# Editing an antibody Fv against kinesin light chain

The target was kinesin light chain from Rotaria, possibly a single domain of it: MGEYSKALEYYEKDLDIMKKALPSTHPHLAMSYNNIGAVYNDMGEYSKALEYYEKDLDIMKEALPPAHPDLASSYSCIGKVHKNMGEYSKALPLLEKALSIRLKSLPSTHPHIKSVLNAIARVKEKF

The starting Fv, numbered sequentially along each chain: VH: QVQLQESGAELVRPGASVKLSCKASGYTFTDKYMNWVKQRPGQGLEWIGNIKPSNGKTNYNQKFKDKATLTVDKSSNTAYIQLSSPTSEDSAVYYCTREEGETSYWGQGTTLTVSA VL: DIQLTQSPALMSASPGEKVTMTCSASSSVIIDYWYQQKPRSSPKPWIYLVLQLQSGVPARFSGSGSGTSYSLTISSMEAEDAATYYCQQRKENFQTFGGGTKLELK

Predicted structure:
């Protein structure tokens, strides 16, 4: 708990600085939202995690082409939060989208391919 | 080692109900669905439906909902498919199959022949 | 309902030829398995989750694809590869098989 509080304090200060320096649609803001979302997910605060990951995704969708690898990471993160919440019907389409994007640009042995395949397998085990 | 052992070949008259079995061995009957698949001679695979051994929950392909009834006996680790009012179109090989880990296990298949 | 369409339904290849067969889905899904089936035998799992070869499957086999379009490829045909291949998807406790591609040795 204390380590999560310190990580959040660090990331929130970083976010505050970036908000003052960057446009609201800047990709570096999306990275900050992603980092904060990841901490909340690790804490089990899934509603908070989704809030920040959706801010991340909103920026990435506006800034990037539909098949961009950073969009795949955003979809994977949101899909994994839904998986952790036991919301498997919501998780699967997001994880499939992440895999679809990654397969177009990455080799099949890439850690990001293996990571999203593993998440899909865990979700499919529940069906 | 996981094995799915299906009942032997059956020859039945049209309209005579038939029940095929699939016994799982090599592990404890688990919460994984047992699936049934039909294959007519020279044709492809058709998913019939599945059953969850722990609670008996079933899901059916709409084509088979009025044809097939899936049941399970947990004490013998055995799944069953009952076919109502068989016709010649029900003549096929019937497979049981289940997923375990990152692979799929299949029985050897049961040939059902519905006499003319 | 997800429908899987395999093409071609029937094909031939000589030893050493590259073989590619396809599986097309009616909507975006992940292909759970490719199966190999020989006459009078049960289907055998061959490729898991698009690209992961099952134990004992020769390295000349590969899987690829995404969204609605998937492929199984044999880099160099061998006689024992003559079989029928099926793709399968699973979604929310329901399953669909493709119609199959029969691969014959020329």
């Amino acid at each position: 708990m204390g380590e999560y509080s310190k990580a959040l304090e660090y990331y929130e200060k970083d976010l505050d600085i970036m908000k003052k320096a960057l446009p609201s649609t800047h990709p570096h803001l999306a990275m900050s939202y992603n980092n904060i979302g990841a901490v909340y997910n690790d804490m089990g605060e899934y509603s908070k995690a989704l809030e920040y990951y959706e801010k991340d995704l909103d920026i990435m969708k506006e800034a990037l082409p539909p098949a961009h690898p950073d969009l795949a990471s955003s979809y994977s993160c949101i899909g994994k939060v839904h998986k952790n919440m036991g919301e498997y019907s919501k998780a699967l389409p997001l994880l499939e989208k992440a895999l679809s994007i990654r397969l177009k640009s990455l080799p099949s042995t890439h850690p990001h391919i293996k990571s999203v395949l593993n998440a899909i397998a865990r979700v499919k085990e529940k069906f | 080692q996981v094995q799915l052992q299906e009942s032997g070949a059956e020859l039945v008259r049209p309209g005579a109900s038939v029940k095929l079995s699939c016994k799982a061995s090599g592990y404890t009957f688990t919460d994984k669905y047992m699936n049934w698949v039909k294959q007519r001679p020279g044709q492809g695979l058709e998913w019939i439906g599945n059953i969850k051994p722990s609670n008996g929950k079933t899901n059916y392909n709409q084509k088979f909902k009025d044809k097939a009834t899936l049941t399970v006996d947990k004490s013998s680790n055995t799944a069953y498919i009952q076919l109502s009012s068989p016709t010649s179109e029900d003549s096929a090989v019937y497979y049981c199959t289940r997923e375990e880990g990152e692979t799929s296990y299949w029985g050897q298949g049961t040939t059902l022949t519905v006499s003319a | 309902d997800i429908q899987l369409t395999q093409s071609p339904a029937l094909m031939s290849a000589s030893p050493g030829e590259k073989v590619t067969m396809t599986c097309s889905a009616s909507s975006s899904v992940i292909i759970d398995y490719w199966y190999q089936q020989k006459p009078r035998s049960s289907p055998k799992p061959w490729i898991y989750l698009v690209l992961q070869l099952q134990s004992g499957v020769p390295a000349r086999f590969s899987g690829s694809g995404s969204g609605t379009s998937y492929s199984l490829t044999i880099s160099s045909m061998e006689a024992e590869d003559a079989a029928t291949y099926y793709c399968q998807q699973r979604k929310e406790n329901f399953q669909t098989f493709g119609g199959g591609t029969k691969l014959e040795l020329k």

All structures and binding effects described here were inferred by computation, not observed in experiments.

## Heavy CDR1 and the light-chain loops

The first mutant carried heavy K32Q, at a lysine that only grazed target E125. It ranked worse than the start, which remained the template for further edits. The glutamine hydrogen-bonded to the backbone of target E125, but light D32 stopped packing against target K124, light N93 left target F127, and light R90 came near the like-charged target K124. These changes may have outweighed the new bond.

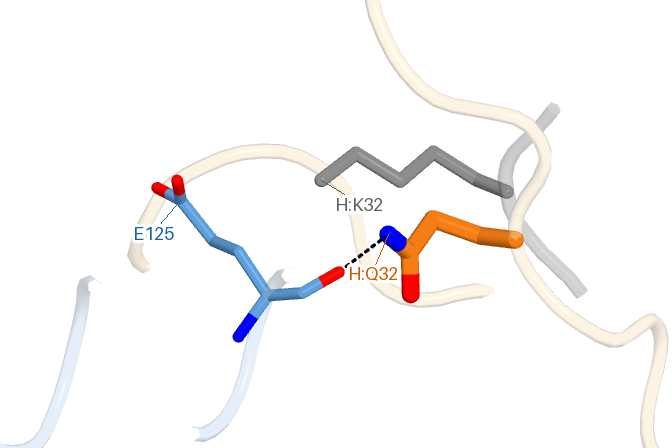
Heavy K32Q beside target E125, with the old side chain in gray, the new one in orange and the target in blue. The close-ups each come from a single predicted structure, whose polar contacts are dashed; the discussion ignores those that don't recur across predictions.

Light I30L changed a CDR1 isoleucine that lay against target E96 and L99. Predicted binding was improved, and this mutant became the template. The leucine retained only the contact with target E96, so its own packing did not explain the gain.

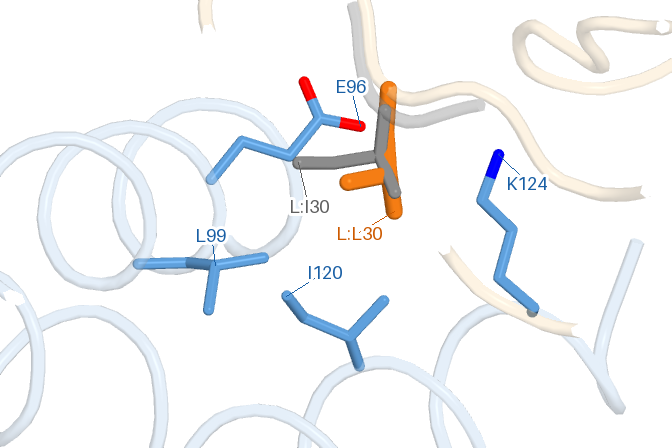
Light I30L with target E96, L99, I120 and K124.

Heavy K32S replaced a lysine that, in this template, hydrogen-bonded to the backbone of target E125. The calculation strongly disfavored it. No reliable binding arrangement emerged, leaving no contacts to interpret. Together with the glutamine result, this suggested that lysine's length or charge mattered here.

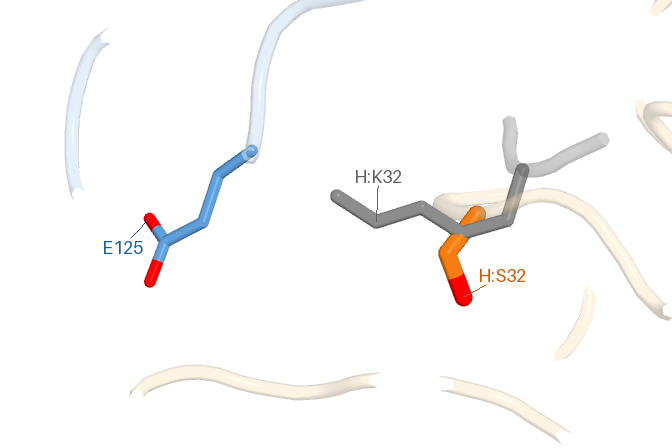
Heavy K32S with target E125.

The next mutant combined heavy Y33R, light L51F and light K91R. The tyrosine had rested on target F127, the CDR2 leucine had touched target L103, S108 and L117, and the CDR3 lysine had no steady partner. Computed binding went up, and all three edits entered the template.

Heavy R33 and light F51 kept their predecessors' partners. Light R91 reached target L92 and formed a salt bridge with target E96, though it also sat near the positive target K124. Elsewhere, light L30 gained target L99, while heavy K32 lost its hydrogen bond. The new charge pair or fuller packing by phenylalanine could have helped, but no single edit could be credited.

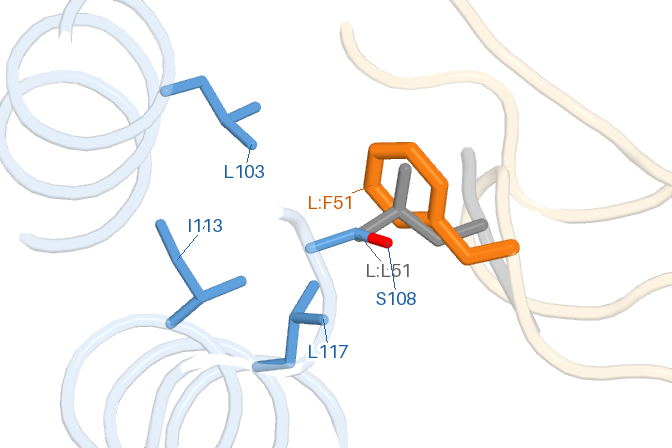
Light L51F with target L103, S108, I113 and L117.

## Heavy CDR3 and other loop positions

Heavy T103D put an acid at a CDR3 position with no lasting target contact. The predicted effect was negative. The aspartate found no partner either, while neighboring heavy E102 lost its salt bridge to target R122, heavy R33 left target F127, and light R91 left target L92. Extra negative charge may have unsettled an already acidic loop.

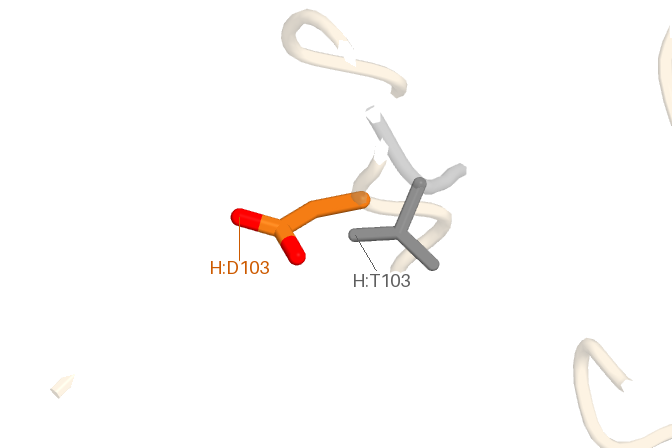
Heavy T103D, with no target residue near enough to draw.

Heavy T28N altered a CDR1 threonine that also lacked a steady partner. Predicted binding was essentially unchanged, and the template was kept. The asparagine stayed off the target, consistent with a mild polar swap outside the interface.

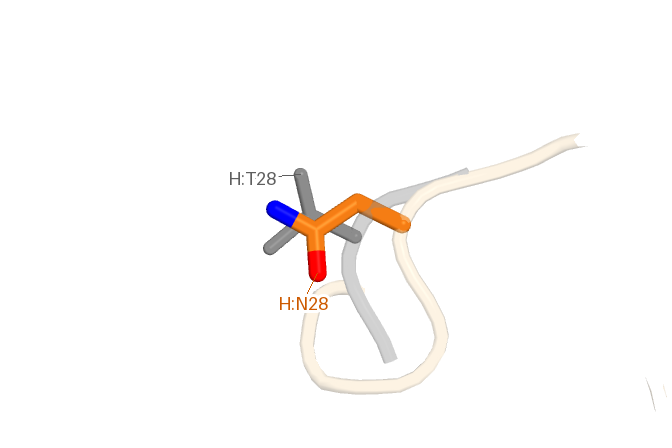
Heavy T28N, with no target residue in drawing range.

Heavy R33Y, heavy G101K and light F51P were tried together. The arginine had lain against target F127, the glycine had brushed target E125, and the phenylalanine had covered target L103, S108 and L117. This mutant ranked far worse, and the complex could not be modelled with confidence. Proline removes the aromatic ring and restricts the backbone, while lysine adds bulk and charge in place of a flexible glycine. Either was a plausible cause, but the edits were not separated.

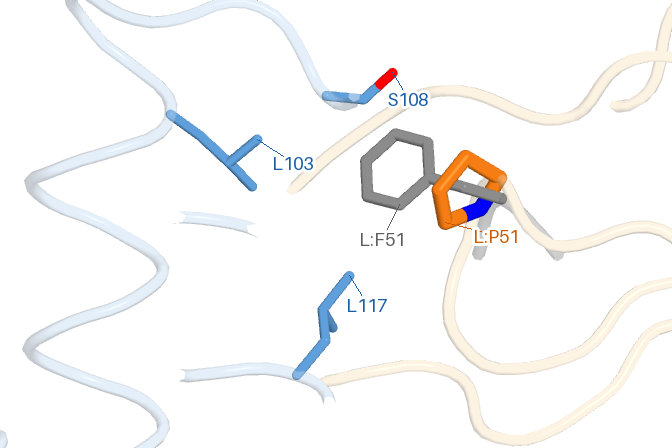
Light F51P with target L103, S108 and L117.

Heavy E102D and light D32L changed two acids. The first formed a salt bridge with target R122, and the second both packed against and paired with target K124. Computed binding went down. The Fv shifted, with heavy D102 pairing instead with target K114 and light L32 making no steady contact. Light I31 gained target L117, I120 and A121, but other packing was lost. The original charge pairs probably helped position the Fv, although their separate contributions remained unknown.

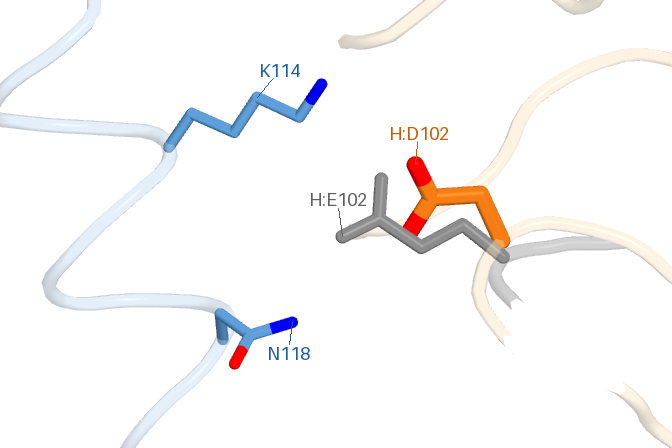
Heavy E102D with target K114 and N118, the old binder overlaid on the new pose.

Heavy G101W placed a large ring where glycine had only skimmed target E125. It was disfavored by the calculation. The tryptophan packed against target A121 and E125, but the salt bridge from heavy E102 to target R122 disappeared, as did the contact of light R91 with target L92. Accommodating the ring seemingly cost more than its packing returned.

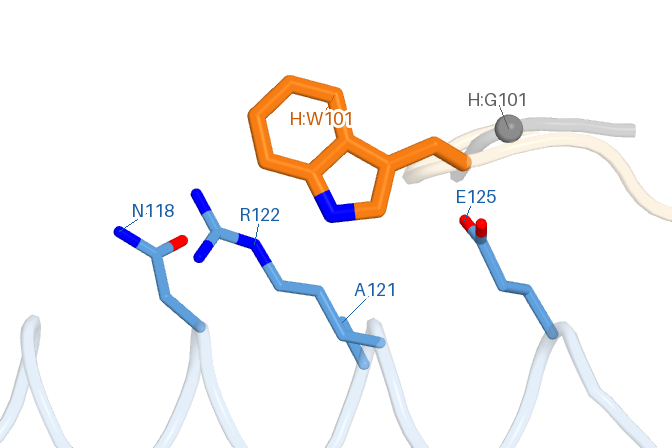
Heavy G101W with target N118, A121, R122 and E125.

## Light CDR1 and the CDR2 loops

Light L30N swapped a leucine, by now touching target E96, L99 and I120, for a polar residue of similar size. Predicted binding was sharply reduced. The asparagine kept only target E96, and both the packing of light L49 and a hydrogen bond from light R90 to target K124 were lost. An amide probably suited the nonpolar target L99 and I120 poorly, whereas leucine and isoleucine could both offer a hydrocarbon surface.

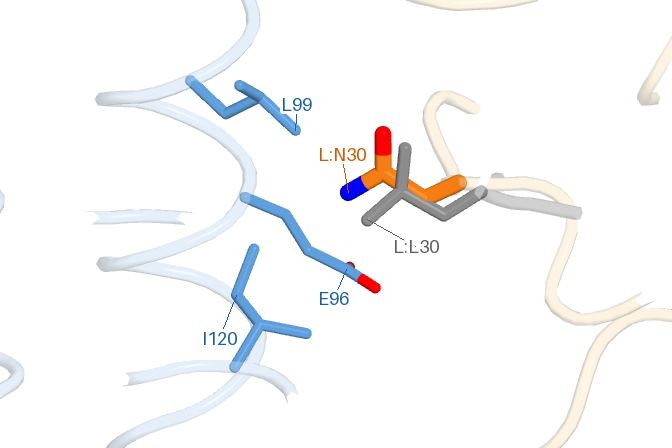
Light L30N with target E96, L99 and I120.

Heavy K57N removed a CDR2 charge that had no regular contact with the target. The mutant ranked about level with the template and was not carried forward. The asparagine was equally unengaged, suggesting that this position contributed little.

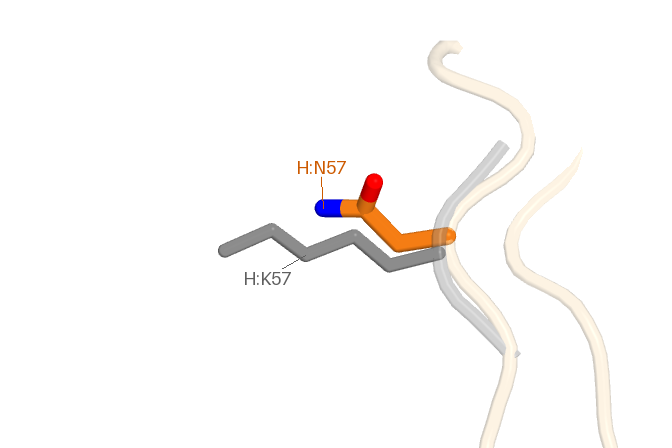
Heavy K57N, with no target residue close enough to show.

Light F51A trimmed away the ring that lay across target L103, S108 and L117. The predicted effect was strongly negative. Alanine scarcely reached target L103 and S108, and the Fv moved. Light V50 took up contact with target L103 and light L49 with target L99, but light L30 lost target I120 and heavy E102 lost its salt bridge. Since leucine and phenylalanine had both spanned this patch, a large hydrophobic side chain appeared necessary to hold the arrangement.

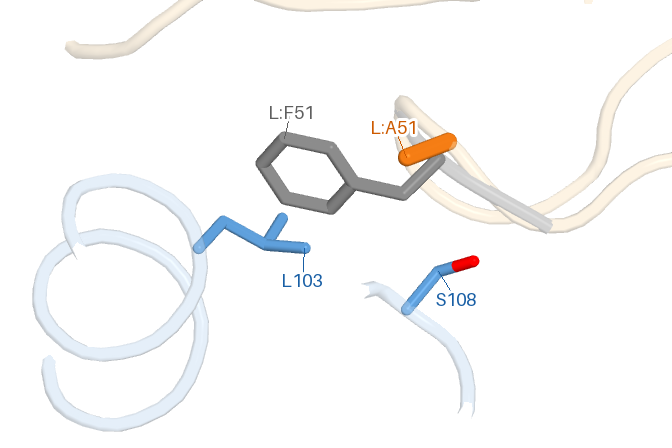
Light F51A with target L103 and S108, the old binder overlaid on the new pose.

Another mutant joined heavy R33Y with light Y48E and light L49Q. The arginine had touched target F127, the framework tyrosine target A121, and the CDR2 leucine target I120, A121 and K124. Computed binding went down steeply, and no dependable placement of the Fv was found. Putting a charge and an amide against a largely nonpolar helix face was a likely cause, though a contribution from the heavy edit could not be excluded.

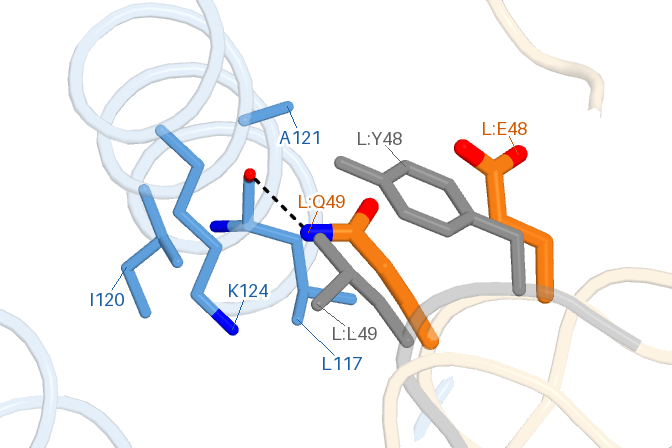
Light L49Q and light Y48E with target L117, I120, A121 and K124.

## Light CDR3 and the framework

Light N93I and light Q95I replaced two CDR3 amides, neither in steady contact with the target in this template. The calculation strongly favored the pair, and the mutant became the template. Light I93 only brushed target F127, and light I95 had no steady partner. However, the backbone of light R91 gained a hydrogen bond to target K124, and heavy K32 regained its bond to the backbone of target E125. Heavy R33, light D32 and light R91 each lost some packing. Direct contacts did not explain so large a gain; one or both isoleucines may have settled the loop into a more suitable shape.

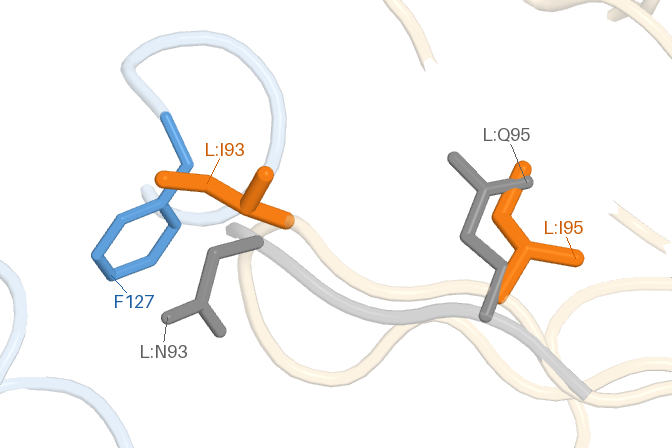
Light N93I and light Q95I with target F127, the old binder overlaid on the new pose.

Light R90N changed an arginine that hydrogen-bonded through its own backbone to target K124 and also bonded to that lysine's backbone. The mutant ranked far worse. Asparagine preserved the first interaction but not the second, and light R91 lost its bond to target K124 too. Added packing by light D32 and light I93 did not compensate. Arginine's reach was probably needed to tie this loop to the target's main chain.

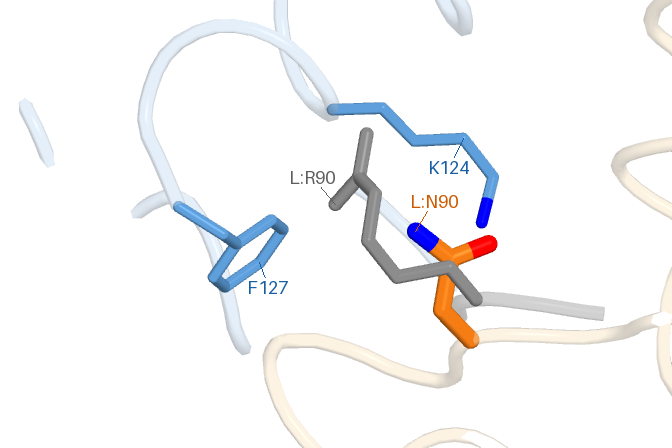
Light R90N with target K124 and F127.

Light Y48F removed the hydroxyl from the framework ring resting on target A121. The predicted effect was roughly neutral, so the template stayed. Phenylalanine made the same contact, suggesting that the ring mattered more than the hydroxyl. A hydrogen bond from light E92 to target S89 vanished at no clear cost.

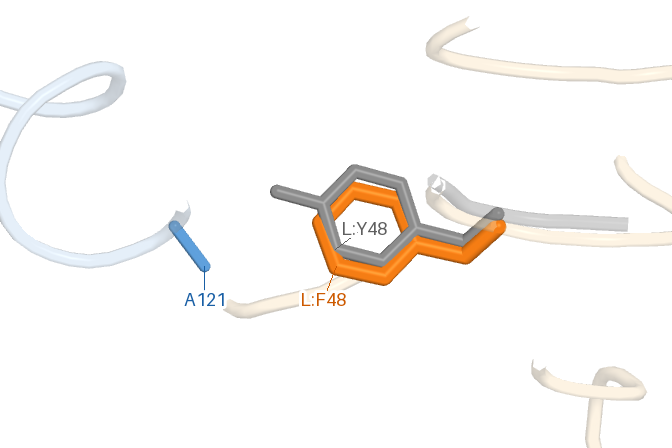
Light Y48F with target A121.

## The interface as a whole

The best design was the template produced by light N93I and Q95I, which also carried heavy Y33R and light I30L, L51F and K91R. It ranked far better than the start, and its interface was predicted with confidence.

Its sequence: VH: QVQLQESGAELVRPGASVKLSCKASGYTFTDKRMNWVKQRPGQGLEWIGNIKPSNGKTNYNQKFKDKATLTVDKSSNTAYIQLSSPTSEDSAVYYCTREEGETSYWGQGTTLTVSA VL: DIQLTQSPALMSASPGEKVTMTCSASSSVLIDYWYQQKPRSSPKPWIYLVFQLQSGVPARFSGSGSGTSYSLTISSMEAEDAATYYCQQRREIFITFGGGTKLELK

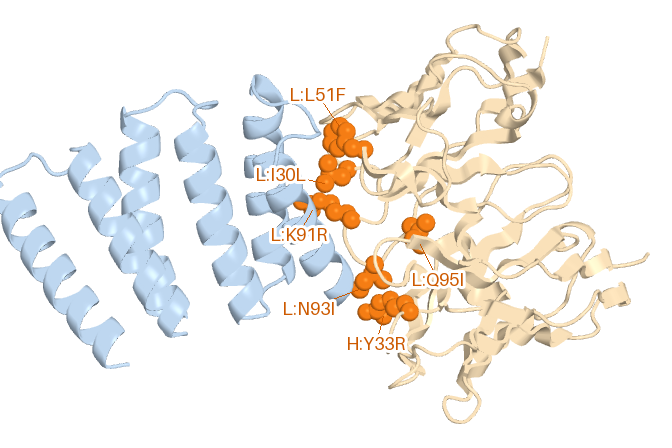
The whole final complex, with the target in pale blue, the binder in pale orange and side chains that differ from the start as orange spheres.

The predictions favored hydrophobic light-chain residues against the target's helices: leucine at light 30 for target L99 and I120, and a large nonpolar residue at light 51 for target L103, S108 and L117. Light L49 and an aromatic ring at light 48 extended this surface around target A121, though the case for keeping them nonpolar rested on a combined mutant.

Among polar contacts, the favored design engaged target K124 through an acid at light 32, arginine at light 90 and the light CDR3 backbone, perhaps supported by isoleucines at light 93 and 95. It also paired light R91 with target E96, heavy E102 with target R122, and heavy K32 with the backbone of target E125.

The predictions argued against making light 30 polar, shrinking light 51, shortening heavy K32 or light R90, and adding bulk at heavy 101 or an acid at heavy 103. A new contact was not enough to improve predicted binding; what counted was how the rest of the interface responded.